Q: An arginine stands out among the largely hydrophobic loops at this site. The target is a Rhodococcus SMP-30/Gluconolactonase/LRE-like region domain-containing protein, or possibly one domain of it: MSLASNRLRSRLLVGAVVMLAALTSAPAHAGTPEPGPPPMTCAGWSVDTVTSGLDEPENLEPDGAGGFYISGASSIVHVDAGGHVDPVLDNLAAPRGMQLHDGILYFVAGPGLSQFDTRTGKVSAVTDMAAHGLLRLPNGDFLTTDVGTDIGSPSRGLTRYDPTADDVEQNWSPVPRSEGLALSPDHSRVYTDDLFTGQVIEVPLEAPDDWSVVATVPGFFPGLDDLTMSDAGTLYAAAHVEGSVYSIDPRTGTTCVIAAGISPGRTGPSSVRIGPSANGWSLYATVFDGTLRRLTPPPGVDLAPVRS

The starting design is a 72-residue minibinder: MKENREKLKAKLYDFIMEMEENGPKLTDKEYVEEYFSDLTADELELFIETIKKLNFPEEEIEVLKEVLKEKK

How do they meet?

A: That arginine, target R266, touches binder M19, F56 and P57 and forms a salt bridge with binder E60. The binder's first helix lies against target L195, F196, F220 and F221, and also reaches target R9 and L12. All structures here are predicted, and every outcome comes from comparing computed interfaces, with nothing measured.

Q: The first trial pairs I16M in binder helix 1 with N55Y in a loop. I16 grazes target V241, and N55 grazes target S263 and P264. Is it worth making?

A: Probably not; binding is predicted to fall. The variant cannot be placed reliably, so contacts offer no explanation, and neither replacement can be singled out. The starting design remains the incumbent, the best so far.

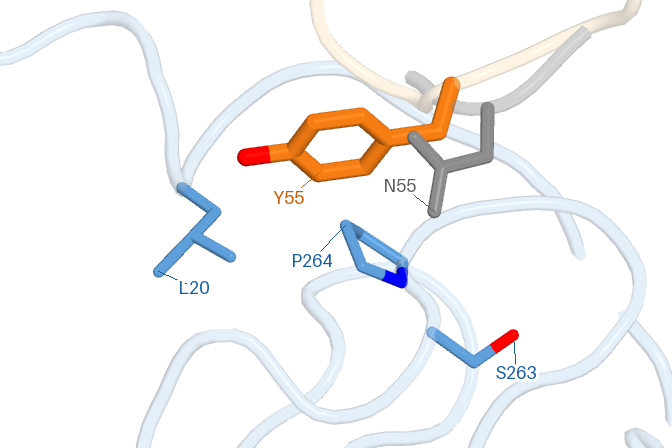
Binder N55Y, overlaid on the earlier pose, with the old side chain gray, the new one orange, and target L20, S263 and P264 blue. The close-ups each come from a single predicted structure, whose polar contacts are dashed; the discussion ignores those that don't recur across predictions.

Q: Binder T50, in helix 3, has no consistent contact with the target. Would T50H count as affinity maturation?

A: Yes, predicted affinity improves, and T50H is kept. The pose shifts, and H50 rests against target F220. The larger, flat ring plausibly reaches a surface that threonine cannot.

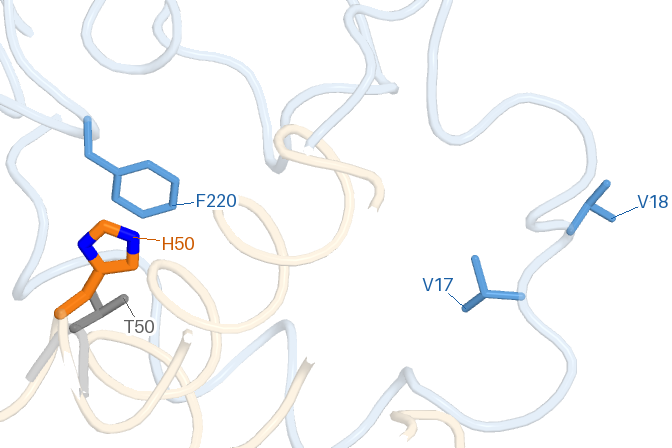
Binder T50H with target V17, V18 and F220.

Q: In helix 1, binder L12 now touches target F220 and F221, while Y13 touches target L195, F196 and F221. Up, down or flat: where do L12M and Y13W take binding?

A: Up, by a large predicted margin, and both join the incumbent. In a shifted pose, M12 touches target F221, while W13 keeps the tyrosine's partners and adds target H240 and V241. The broader indole probably covers this hydrophobic patch more fully, though the gain belongs to the pair.

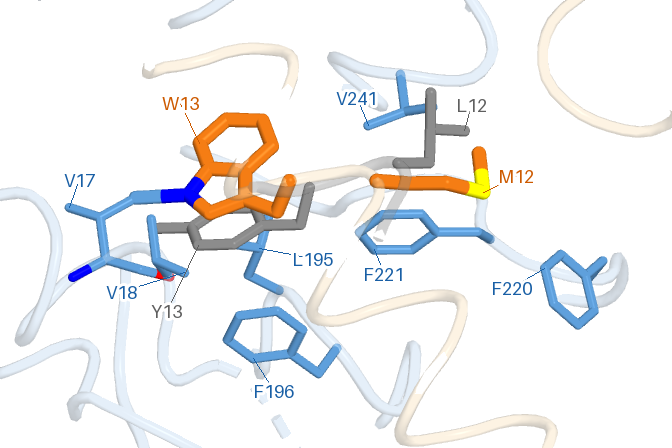
Binder L12M and Y13W among target L195, F196, F220, F221 and V241.

Q: Binder L26, further along helix 1, only brushes target R266. Does L26M impair binding?

A: Yes, modelled binding is impaired, so leucine stays. M26 brushes the same arginine, and the pose moves, bringing binder M12 against target F220 and binder L54 against target V241. Those added contacts do not explain the loss.

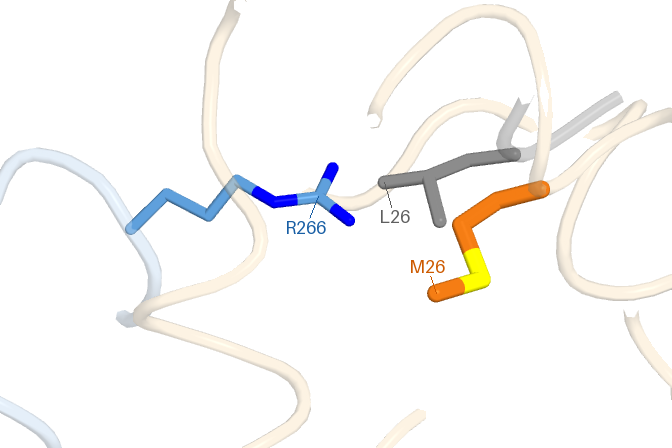
Binder L26M beside target R266.

Q: Also in helix 1, binder K11 has no lasting target contact, and F15 hydrogen-bonds through its backbone to target R266. Do K11Q and F15H give the target a stronger partner than the incumbent?

A: No, a far weaker one is predicted, and both are dropped. No dependable pose emerges. Histidine could make the same backbone bond, so perhaps the phenyl ring helps hold the binder in shape, but K11Q may also contribute.

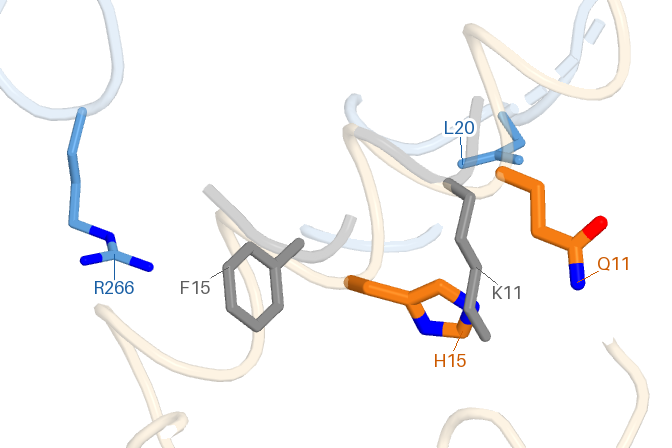
Binder F15H and K11Q, overlaid on the earlier pose, with target L20 and R266.

Q: What about A10F and D14N in the same helix? Binder A10 lightly touches target F196, and D14 has no regular partner on the target. Worth it?

A: Probably not; weaker binding is expected, and the incumbent stands. F10 meets target T149, D150, I151, R177 and F196 as the pose shifts, while N14 stays uninvolved. Pressing a nonpolar ring against charged groups may cost more in lost hydration than it returns, although this trial cannot separate the replacements.

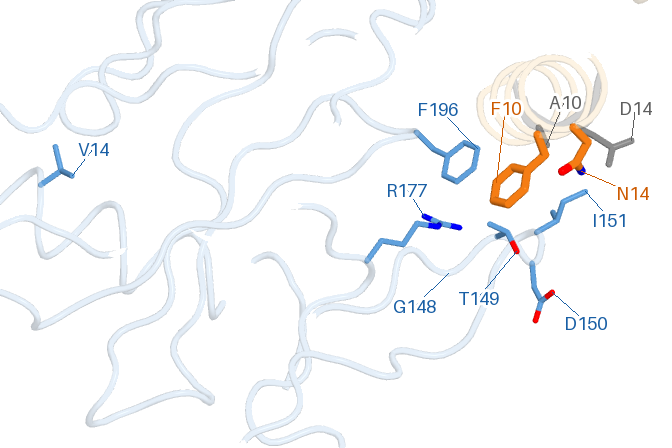
Binder A10F and D14N with target T149, D150, I151, R177 and F196.

Q: Binder K9 hydrogen-bonds to the backbone of target F196 and lies against F220 and F221, while binder K25 skims target L3. Would K9I with K25L, both in helix 1, mature affinity?

A: Yes, computed affinity rises, and both are carried forward. I9 gives up the hydrogen bond and nestles against target I151, F220 and F221; L25 makes no persistent contact. As the pose adjusts, binder M12 gains target F220, binder L54 gains target V241, and binder W13 loses target H240. An uncharged side chain plausibly suits this greasy cluster better, but K9I is not tested alone.

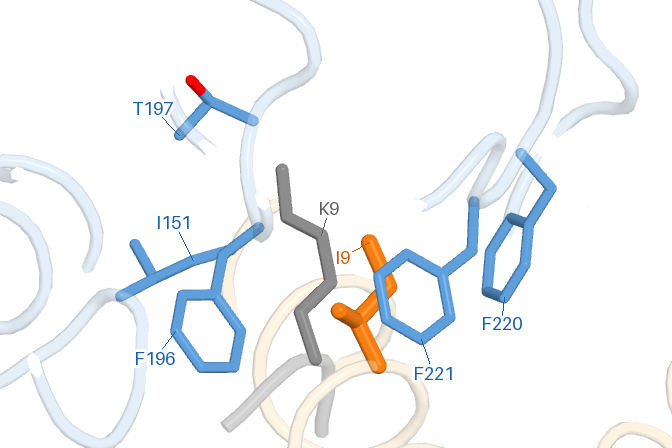
Binder K9I with target I151, F196, F220 and F221.

Q: Binder I16 now touches target V241 and R266, with a backbone hydrogen bond to that arginine, which binder loop residue F56 also touches. With I16D and F56Q, is binding up, down or flat?

A: Down, and steeply, in the prediction, so neither is kept. The binder takes a different pose, where D16 still touches target R266 but Q56 has no stable contact. Losing two hydrophobic side chains around the arginine seems to outweigh any attraction from the new negative charge.

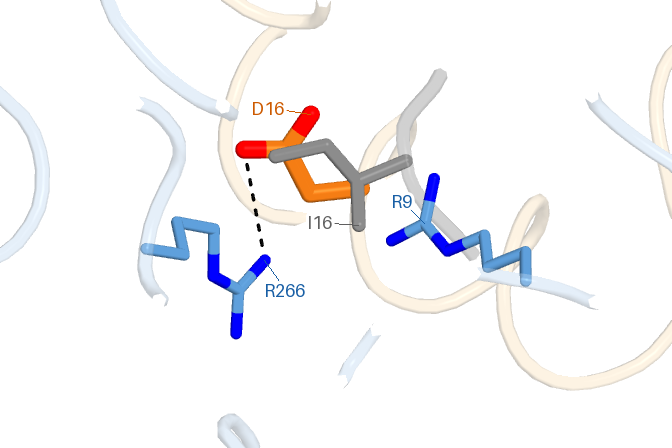
Binder I16D with target R9 and R266, the old binder overlaid on the new pose.

Q: Binder L8, in helix 1, leans on target F220. Binder N55 now sits against target P264, their backbones hydrogen-bonded. Do L8F and N55Y impair binding?

A: Yes, predicted binding is severely impaired, and the incumbent holds. There is no trustworthy pose to inspect. The bulkier rings may crowd the interface. N55Y also appears in the unsuccessful first trial, which makes it suspect without isolating it.

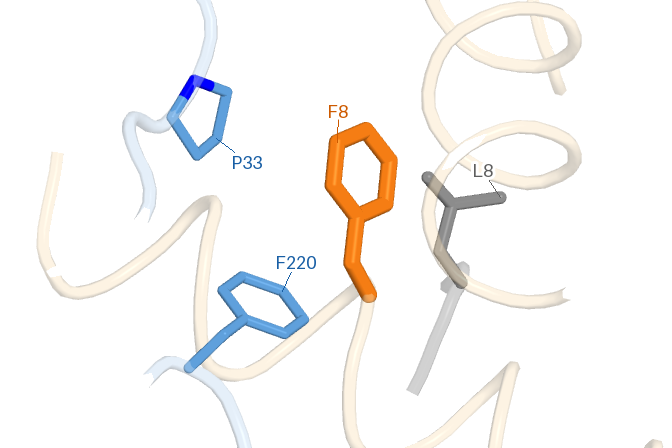
Binder L8F near target P33 and F220.

Q: Binder loop residue L54 fits against target V241, P264 and G265. Does L54Y alone make a stronger partner?

A: No, a weaker one by prediction, so L54 stays. Y54 touches the same residues, but the pose shifts and binder I16 loses its backbone hydrogen bond to target R266. Tyrosine is probably too bulky to sit here without displacing the binder.

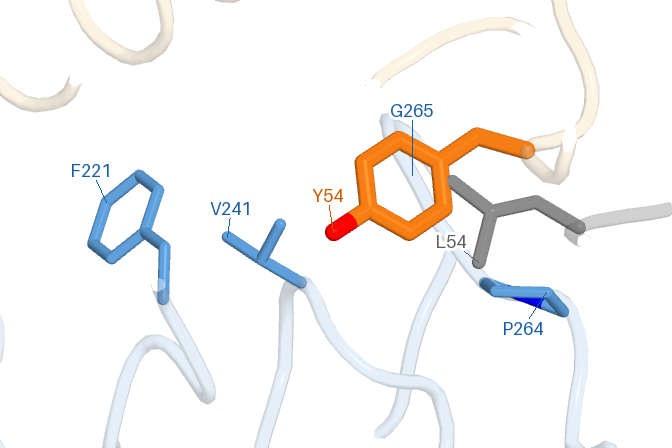
Binder L54Y with target F221, V241, P264 and G265.

Q: Binder K2, at the start of helix 1, makes no sustained target contact. Is K2T worthwhile?

A: Not for binding; little change is expected, and it is not adopted. The pose shifts, but T2 likewise finds no partner, which probably explains the indifference.

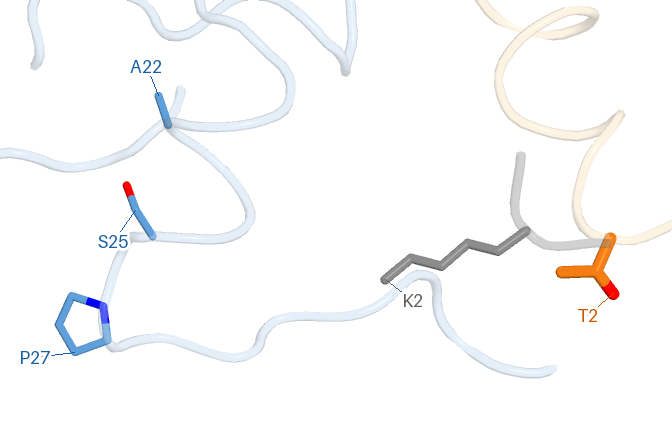
Binder K2T with target A22, S25 and P27.

Q: Binder E20, in helix 1, sits near the like charge of target E56. Would E20M mature affinity when paired with L54Y, replacing the leucine against target V241, P264 and G265?

A: No, predicted affinity erodes sharply, and the pair is discarded. M20 reaches target F288, and Y54 keeps the leucine's partners. In the shifted pose, however, binder F15 and I16 lose their backbone bonds to target R266, and binder N55 stops packing against target P264. Any relief of repulsion appears too small to offset that disruption.

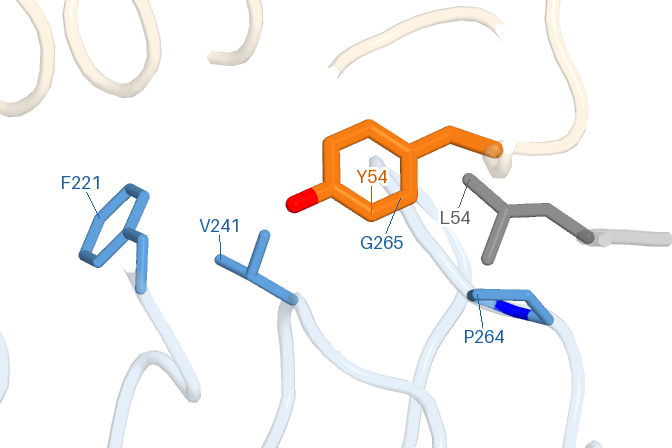
Binder L54Y, in the variant carrying E20M, with target F221, V241, P264 and G265.

Q: Suppose that same L54Y comes with F15M, at the binder position whose backbone bonds to target R266. Up, down or flat?

A: Down, with a large predicted loss, leaving the incumbent unchanged. M15 has no firm contact, while Y54 touches target V241 and E242 and hydrogen-bonds to the backbone of target F221. The pose moves, breaking the backbone bonds from binder I16 to target R266 and from binder N55 to target P264. The new bond apparently cannot replace those lost.

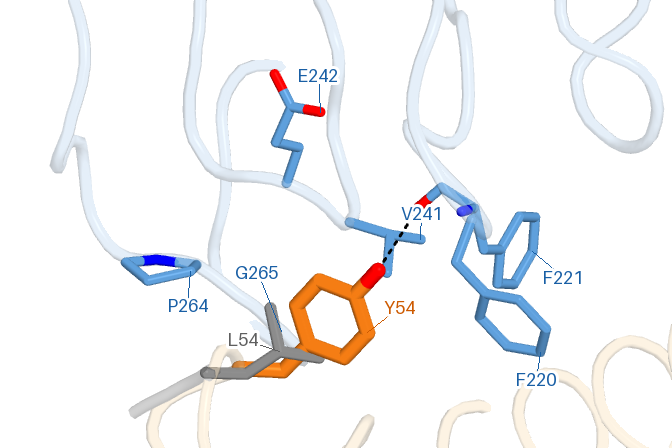
Binder L54Y, in the variant carrying F15M, with target F221, V241, E242 and P264.

Q: Binder R5, in helix 1, lies against target F220 and hydrogen-bonds to the backbones of target G219 and F220. Does R5D impair binding?

A: No, modelled binding is left about intact, though the incumbent keeps R5. D5 loses the hydrogen bonds but still touches target F220, and a shift brings binder M1 onto target I151. Either those bonds add little or the new contact may compensate.

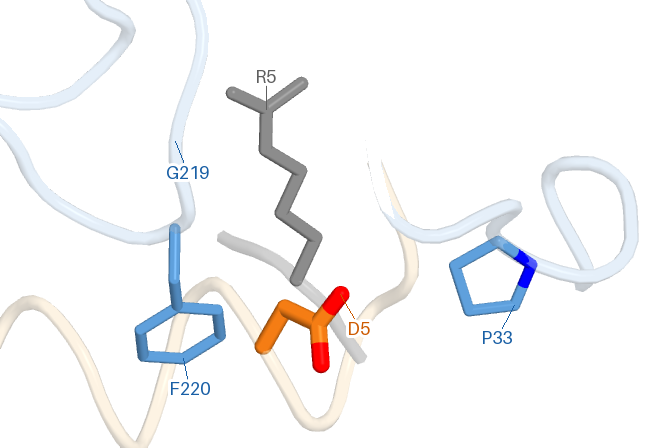
Binder R5D with target P33, G219 and F220.

Q: Binder E49, in helix 3, has no settled target contact. Does E49A, together with L54Y at the loop's contact with target V241, P264 and G265, give a stronger partner?

A: No, a much weaker one is predicted, and neither is retained. The pose shifts, A49 just grazes target P33, and Y54 keeps the leucine's neighbors. The tyrosine's bulk probably contributes, but the contacts do not account for the size of the loss.

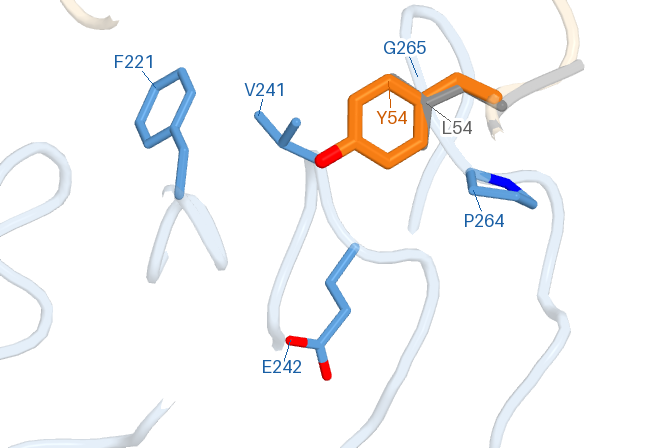
Binder L54Y, in the variant carrying E49A, with target V241, E242, P264 and G265.

Q: Which design is best overall?

A: The one carrying K9I, L12M, Y13W, K25L and T50H. It is predicted to bind far better than the start, with a confidently modelled interface: MKENREKLIAKMWDFIMEMEENGPLLTDKEYVEEYFSDLTADELELFIEHIKKLNFPEEEIEVLKEVLKEKK

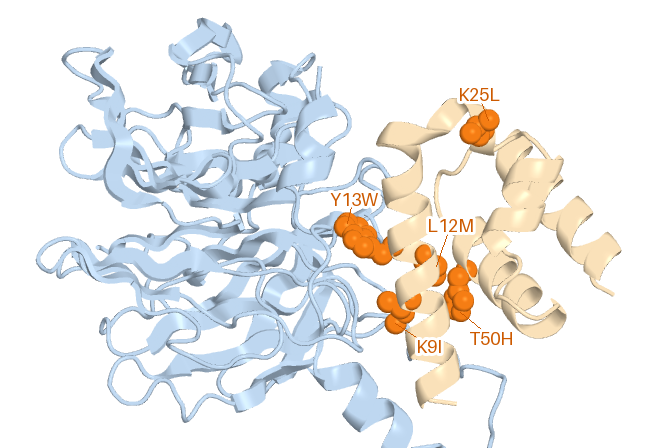
The whole final complex, with the target pale blue, the binder pale orange, and side chains that differ from the start as orange spheres.

Q: What does this target want from a binder?

A: The predictions favor a hydrophobic face on helix 1. Binder L8, I9 and M12 cover the target's F220 and F221 region, and the broad ring of W13 spans target L195, F196, F221 and V241. Binder H50 adds a ring against target F220, the only gain traced to a single replacement.

Around target R266, they favor keeping the binder's hydrophobic I16, M19 and F56, the backbone bonds from F15 and I16, and the acidic E60. Beside target P264, the binder's modestly sized L54 and N55 fare best.

They disfavor tyrosine at binder position 54 and methionine at 26. Less certainly, because the evidence comes from pairs, they disfavor aromatic rings at 8, 10 and 55 and polar side chains at 15, 16 and 56. Added contacts alone do not ensure better predicted binding, especially when existing backbone bonds are lost.